Designing a minibinder against an EthD family reductase

The surface covered by the binder on this EthD family reductase, from Pseudomonadota, consists of a helical stretch and neighboring loops. It presents tyrosine rings, threonine hydroxyls and a few acidic side chains, which a 74-residue minibinder meets mainly with its beta strands. All structures and binding effects described here come from computation, not experiment.

Target sequence: MADKTYWKILLLMKRKPGTTMAQFEDYYENHHVPLCRPYMQGIARYFRRYLTPQPHAESGTCEELPYDVISEMWFEDEATFQGTLGYITTTVMPDEVVQDELKFFHRPTMRIATVVERETDMSV

Starting binder sequence: NVPDFKDLSKEELVEEIRRRAEEAKRKGEKFFLVFKYKGKAYYARIEKSGKLVRVYIPEKDENGKAKTFDIELN

Modelled complex:
């Protein structure tokens, strides 16, 4: 049997120009996440995965990545996943959320994705 | 917490949403409700006027906007 199945929404985000990664992470974790909590009903797990560029032998070195963070919303319930996805792709979030995003995100770069996961069993 | 109103008629659903919205208004609280009904999840917010709750259906209209319906508040 496979492990617990989650439906996932990914938010790909870039920090506001002039913001350091340390400032960005501090604001997101300590100000923006708490502000958003009342609007996050039905999310089973919520991650912010901050990205650190690493060198690649062929393509170059530690070039600036197109995104600084991948934020993940995981759902245990498909209906709630579909409803959330429908809402965020069709509707402007509450004004207080949008205004707070403007303080630390580069909002024009923001992207929303869902995933298809394929897993290889590494225990064999 | 995402309530599932599976046992309510459409009329009862509208009344339950209205009741929760009016309670939030009375208490000066934000009203942003996610709920399930008949296998789908919906969002409800009080409109700026304070006179309506807008319910967002997880479907798009021909312009890519969410389909909605409104519930009048007392």
């Amino acid at each position: 049997m496979a492990d617990k199945t989650y439906w996932k929404i990914l938010l790909l985000m870039k920090r506001k120009p002039g913001t350091t990664m340390a400032q960005f992470e501090d604001y997101y974790e300590n100000h923006h996440v708490p502000l958003c909590r009342p609007y996050m009903q039905g999310i089973a797990r919520y991650f912010r995965r901050y990205l650190t560029p690493q060198p690649h032998a062929e393509s170059g070195t530690c070039e600036e990545l197109p995104y600084d963070v991948i934020s993940e919303m995981w759902f245990e319930d498909e209906a709630t996943f579909q409803g959330t996805l429908g809402y965020i792709t069709t509707t402007v979030m509450p004004d207080e959320v949008v205004q707070d995003e403007l303080k630390f995100f580069h909002r024009p770069t923001m992207r929303i994705a869902t995933v298809v996961e394929r897993e290889t069993d590494m225990s064999v | 917490n995402v309530p599932d109103f599976k046992d309510l008629s459409k009329e009862e659903l509208v009344e339950e949403i209205r009741r929760r919205a009016e309670e939030a208004k009375r208490k000066g609280e934000k009203f942003f409700l996610v709920f399930k009904y008949k296998g789908k999840a919906y969002y409800a917010r009080i409109e700026k006027s304070g006179k309506l709750v807008r319910v967002y259906i997880p479907e798009k209209d021909e312009n890519g906007k969410a389909k909605t319906f409104d519930i009048e508040l007392n």

At the start, the binder's Phe32, Tyr43, Arg45 and Tyr56 surround target Tyr87. Binder Val34 lies against target Gln41, while binder Lys30 and Lys36 form salt bridges with target Glu96 and Asp77, respectively. Every mutation is made in the binder, and each design is built on and compared with the current lead, the best design so far.

Design 1 changes Leu33 to Glu and Tyr56 to Asn, and comes out far ahead in the prediction. Position 33, on the first strand, only grazes target Gln41 in either form. On the third strand, Tyr56 rests against target Tyr87 and Thr91, whereas Asn56 keeps the ring contact and hydrogen bonds to Thr91. A short amide plausibly suits this hydroxyl better than a bulky ring does. Elsewhere, binder Phe32 reaches target Met93 and binder Lys60 bonds to target Thr89, although binder Val34 loses a backbone hydrogen bond to target Gln41. Both mutations are carried forward.

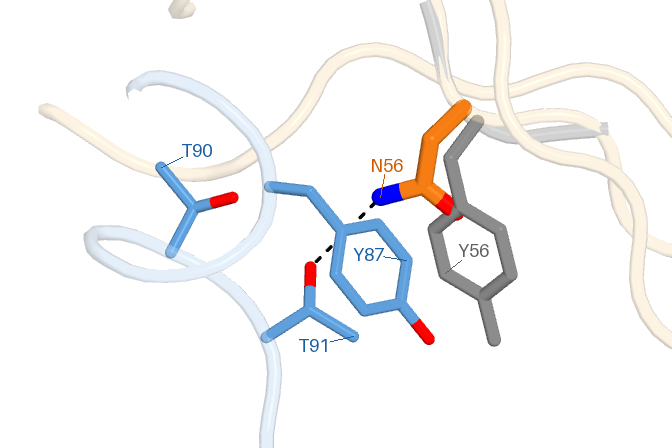
Binder Tyr56 to Asn beside target Tyr87, Thr90 and Thr91, with the old side chain gray, the new one orange and target residues blue. Dashes in these pictures mark polar contacts in a single prediction; some don't hold up in repeat predictions, and the text doesn't count them.

Design 2, Phe32 to Leu with Arg45 to Asn, is predicted to impair binding greatly. On the first strand, leucine retains target Tyr39, Tyr87 and Pro94 but loses Met93. On the second, Arg45 lies against target Pro94 and hydrogen bonds to Tyr87 and the Val92 backbone. Asn45 merely brushes Tyr87, probably being too short to do more.

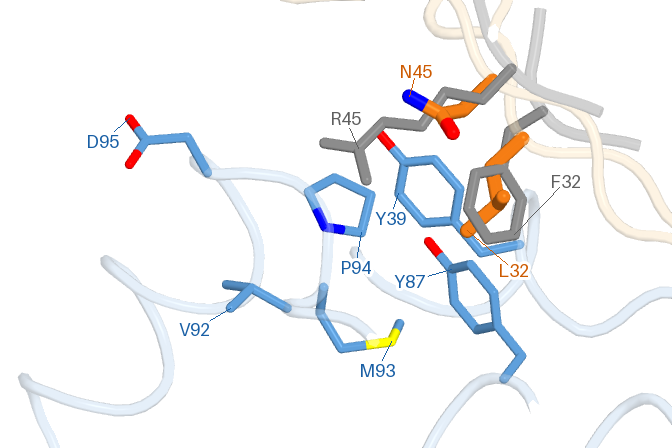
Phe32 to Leu and Arg45 to Asn, with target Tyr39, Tyr87, Val92, Met93 and Pro94.

Design 3 combines Val2 to Thr with Lys36 to Gly, and predicted affinity is much lower. No reliable binding arrangement emerges. In the lead, Val2 sits in a loop and hardly meets the target, so losing the salt bridge from first-strand Lys36 to target Asp77 is the likelier cause.

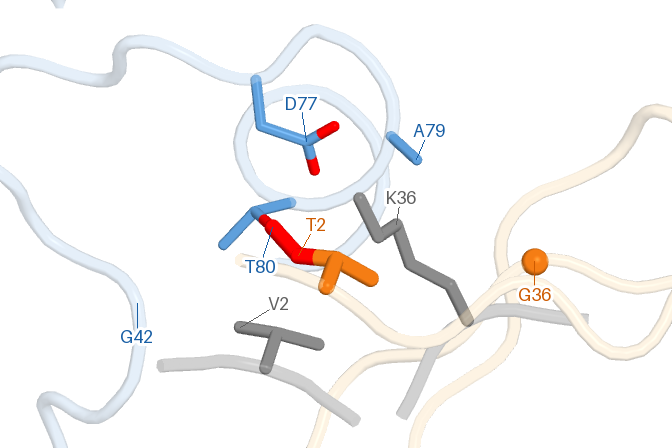
Val2 to Thr and Lys36 to Gly, near target Gly42, Asp77 and Thr80.

In design 4, Lys38 to Arg and Ile71 to Val leave predicted binding about the same. These conservative changes, in a loop and the fourth strand respectively, make no lasting target contact before or after. Binder Lys30 loses some contact with target Glu96, at no evident cost. Neither mutation is kept.

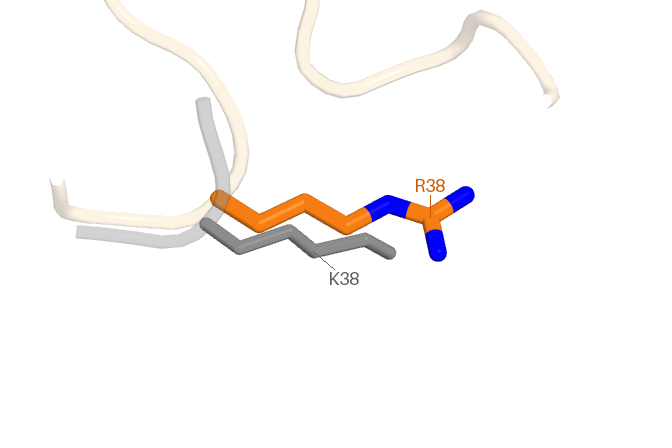
Lys38 to Arg, with no target residue close enough to draw.

Design 5, Lys30 to Leu with Arg45 to Gln, is strongly disfavored by the calculation. The loop leucine still touches target Tyr39 but cannot pair with Glu96. Gln45 preserves the hydrogen bond to target Tyr87 while giving up Val92 and Pro94, which suggests that arginine's reach matters. The contacts from binder Phe32 to target Met93 and from binder Lys60 to target Thr89 also disappear.

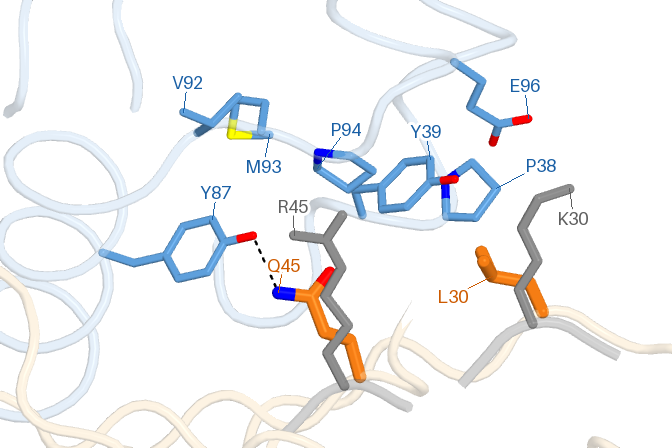
Lys30 to Leu and Arg45 to Gln, with target Tyr39, Tyr87, Val92, Pro94 and Glu96.

With Phe32 to Val and Lys36 to Asp, design 6 falls far behind in the prediction. The model cannot place it with confidence. Valine offers much less surface to the target's tyrosines than phenylalanine, and aspartate would put a negative charge near target Asp77. Either could be responsible.

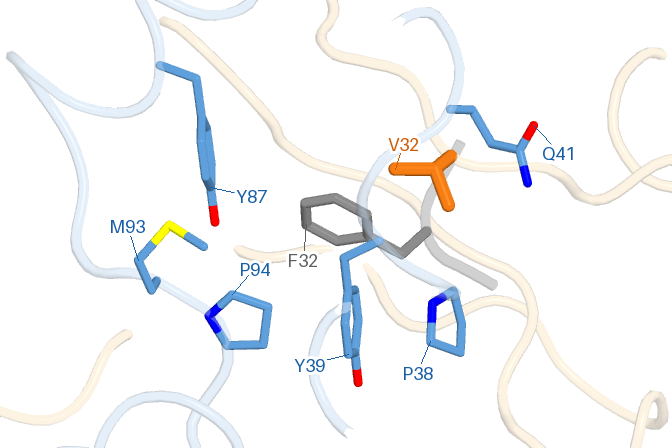
Phe32 to Val among target Tyr39, Tyr87, Met93 and Pro94.

Design 7 changes Val34 to Tyr and Gly39 to Arg, and predicted affinity drops sharply. Its position on the target is uncertain. In the lead, first-strand Val34 fits against target Gln41 and the loop residue Gly39 skims target Ala79, so much larger side chains may crowd either site.

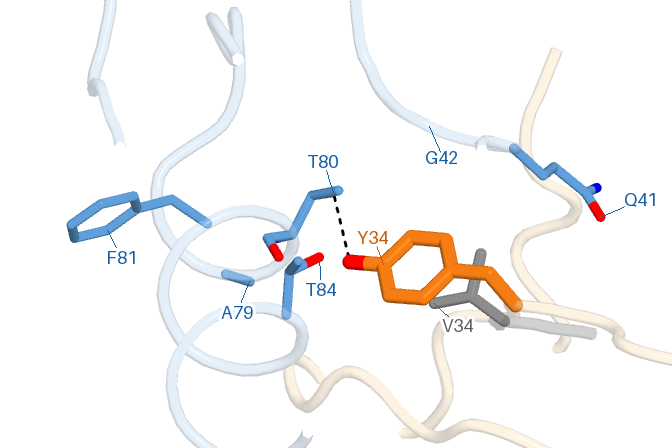
Val34 to Tyr near target Gln41, Thr80 and Thr84.

Design 8, Lys30 to Pro with Ile57 to Phe, is predicted to improve binding. Proline gives up the contacts with target Tyr39 and Glu96, salt bridge included, and position 57 has no persistent target contact in either form. The contacts therefore do not explain the gain. Both residues lie in loops, which proline might stiffen and phenylalanine might support from within the binder. This design becomes the current lead.

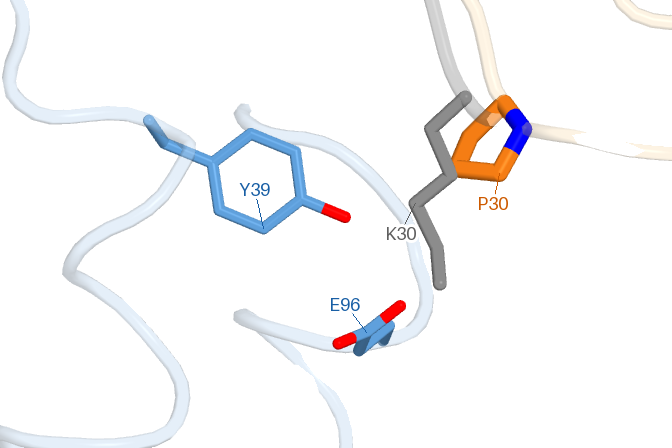
Lys30 to Pro beside target Tyr39 and Glu96.

For design 9, Asn1 to Gln with Glu33 to Leu, predicted affinity is essentially unchanged. The terminal residue stays clear of the target and position 33 still only grazes target Gln41, although binder Phe32 loses target Met93. Since leucine can return with so little effect, Asn56 probably supplied most of the gain in design 1. The lead is retained.

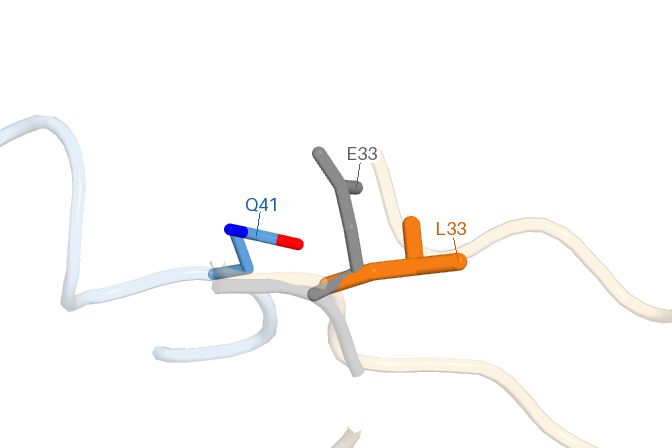
Glu33 to Leu beside target Gln41.

Design 10 pairs Phe32 to Leu with Asn56 to Val and comes out behind in the prediction. Leucine again misses target Met93, and valine touches target Tyr87 but has no polar group for Thr91. The setback is smaller than in design 2, which shares Leu32, hinting that replacing Arg45 was the costlier change there.

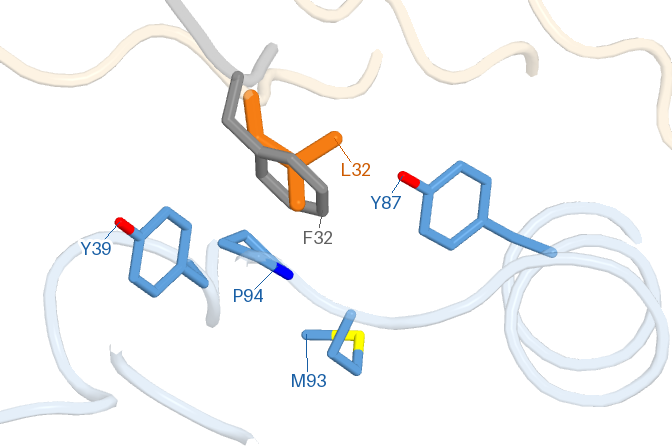
Phe32 to Leu with target Tyr39, Tyr87, Met93 and Pro94.

The calculation heavily disfavors design 11, Lys36 to Ala with Ala41 to Ile. It finds no dependable complex. The charge partner of target Asp77 is gone, and a branched side chain occupies a second-strand site where alanine just meets target Ala79, Thr80 and Gly83, possibly with little room to spare.

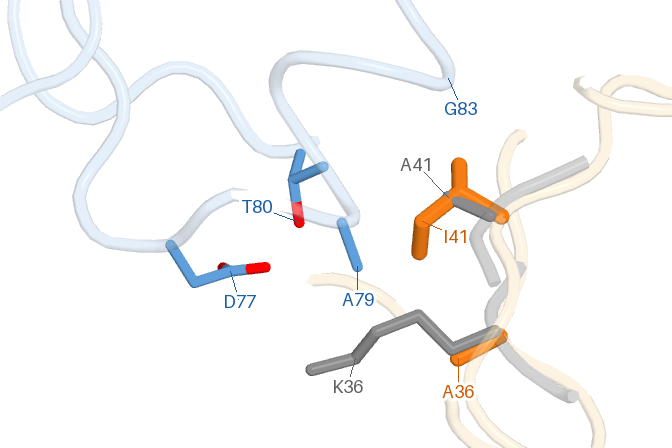
Lys36 to Ala and Ala41 to Ile, facing target Asp77, Ala79, Thr80 and Gly83.

Design 12, Asn56 to Tyr with Ala66 to Met, has much lower predicted affinity. The restored tyrosine touches target Thr91 without hydrogen bonding to it, consistent with a preference for asparagine. Methionine may also contribute: the loop alanine only skirts target Thr90 and Thr91, whereas Met66 presses against Gly86 and Tyr87. Added contact need not mean a better fit.

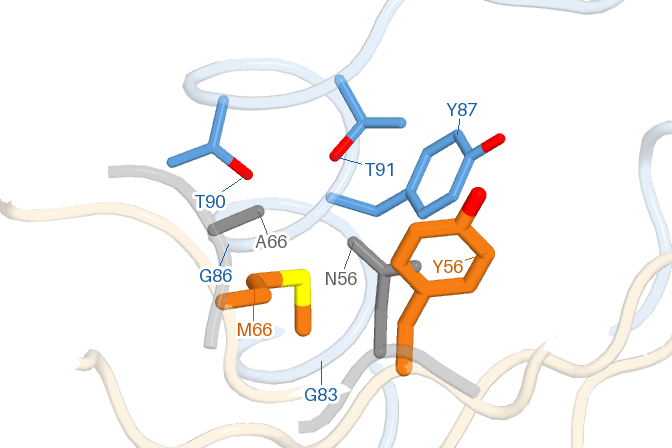
Asn56 to Tyr and Ala66 to Met, with target Gly86, Tyr87, Thr90 and Thr91.

In design 13, Lys36 to Ser and Arg45 to Ile are predicted to impair binding severely. No convincing bound structure results. Serine cannot form the salt bridge to target Asp77, and isoleucine's side chain cannot hydrogen bond to target Tyr87 or Val92, so both polar attachments are presumably lost.

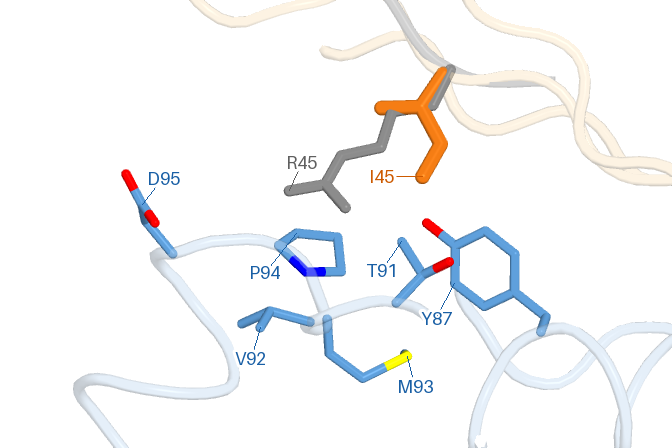
Arg45 to Ile, laid onto the earlier design's pose, near target Tyr87, Val92 and Pro94.

Design 14, Ala41 to Leu with Ala66 to His, lands far behind in the prediction. Its docking is unresolved. Both alanines lie close to the target's helical stretch, and because binder Lys36 and Arg45 remain, crowding at one or both sites is a reasonable explanation.

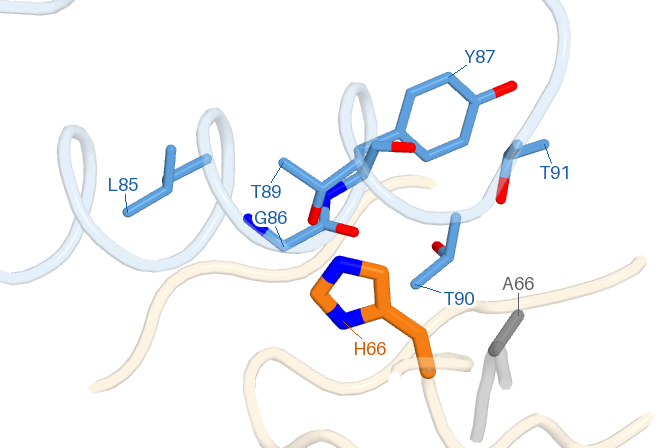
Ala66 to His, laid onto the earlier design's pose, near target Gly86, Tyr87, Thr90 and Thr91.

Design 15 changes Phe32 to Tyr and Tyr43 to Ala, and is disfavored by the calculation. Tyr32 keeps target Tyr39 and Tyr87 but trades Met93 and Pro94 for Gln41, perhaps because its hydroxyl prefers polar surroundings. On the second strand, Ala43 retains only target Tyr87, losing Gly83 and the hydrogen bond to Thr84. Binder Val34 also leaves target Gln41. New contacts, from binder Pro30 to target Pro38 and Tyr39 and from binder Ala41 to target Ala79, apparently do not compensate.

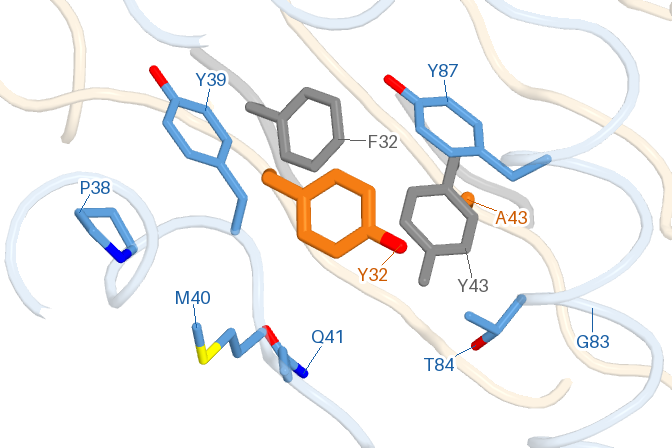
Phe32 to Tyr and Tyr43 to Ala, with target Tyr39, Gln41, Gly83, Thr84 and Tyr87.

Predicted affinity is far lower for design 16, Lys36 to Tyr with Arg45 to Asp. The model settles on no trustworthy arrangement. Tyrosine lacks the charge to pair with target Asp77, and aspartate cannot donate a hydrogen bond to the backbone carbonyl of target Val92 as arginine can.

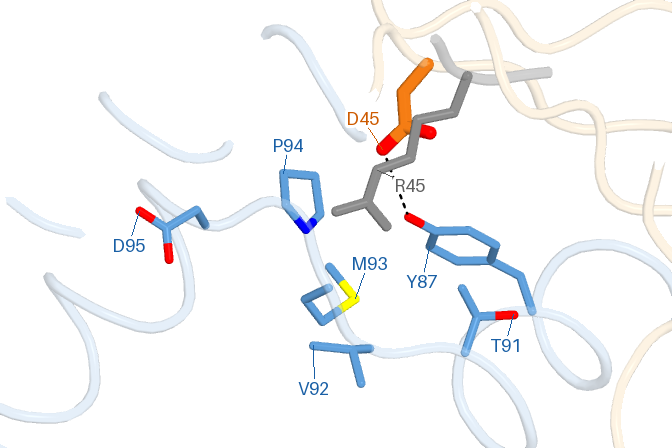
Arg45 to Asp near target Tyr87, Val92 and Pro94.

Design 17, Val34 to Lys with Asn56 to Lys, is predicted to impair binding markedly. Again the placement is doubtful. Long, charged side chains replace compact ones facing target Gln41 and Thr91, where they may be hard to accommodate.

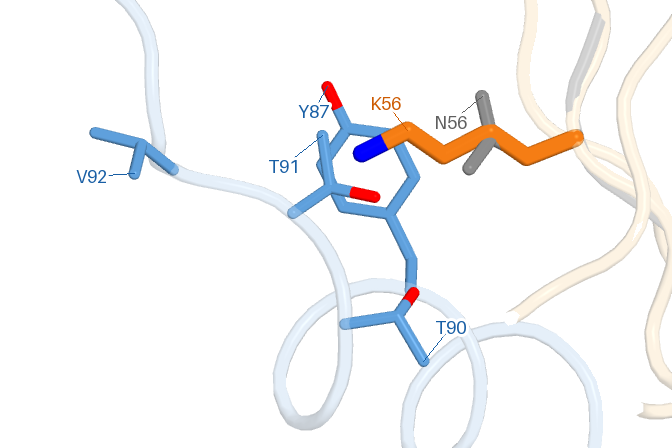
Asn56 to Lys, laid onto the earlier design's pose, near target Tyr87, Thr90 and Thr91.

Design 18, Val34 to Ala with Asn56 to Gln, comes out behind in the prediction. Alanine scarcely reaches target Gln41. Glutamine keeps target Tyr87 and hydrogen bonds to both Thr90 and Thr91, so the loss may reflect the weaker contact at position 34 or the cost of ordering a longer amide.

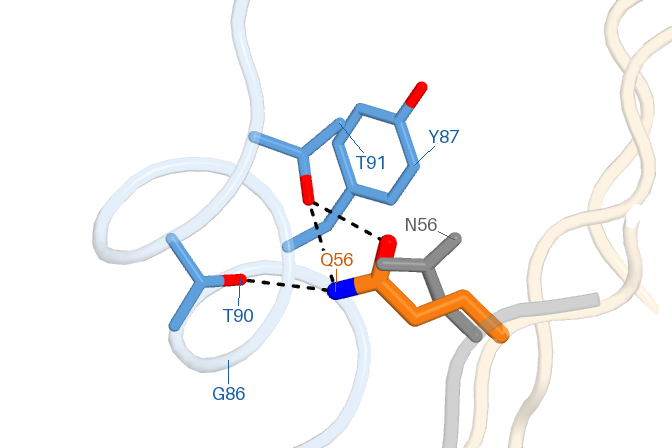
Asn56 to Gln with target Tyr87, Thr90 and Thr91.

The best design overall is design 8, which carries Lys30 to Pro, Leu33 to Glu, Tyr56 to Asn and Ile57 to Phe. Its interface is modelled with confidence, and its predicted binding is far better than that of the starting binder.

Final binder sequence: NVPDFKDLSKEELVEEIRRRAEEAKRKGEPFFEVFKYKGKAYYARIEKSGKLVRVNFPEKDENGKAKTFDIELN

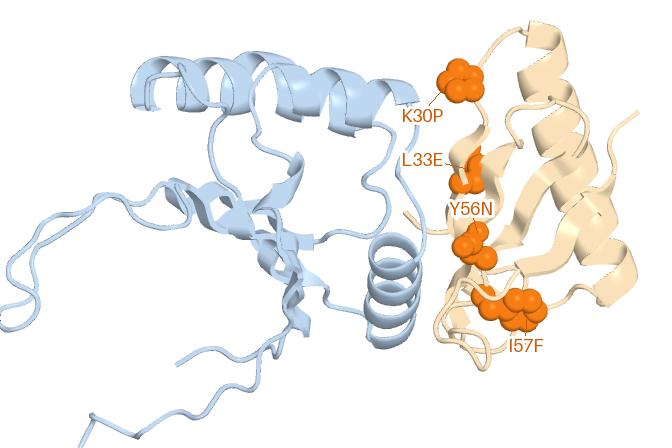
The whole final complex, with the target pale blue, the binder pale orange and side chains that differ from the start as orange spheres.

For this target, the predictions favor a binder that surrounds target Tyr87 with aromatic and hydrogen-bonding side chains. That means a nonpolar ring, Phe32, against the target's Tyr39, Met93 and Pro94; a hydroxyl-bearing ring, Tyr43, at its Thr84; a long donor, Arg45, reaching its Val92 backbone; and a short amide, Asn56, at its Thr91. Around these, the favored binder has a compact Val34 against target Gln41, a positive Lys36 opposite target Asp77, and Lys60 beside target Thr89 and Thr90. The salt bridge to target Glu96 appears dispensable. The predictions argue against removing the charge at binder position 36, shortening Arg45, or adding bulk at positions 34, 41, 56 and 66, though the mutations were tested in pairs and their individual effects remain inferences.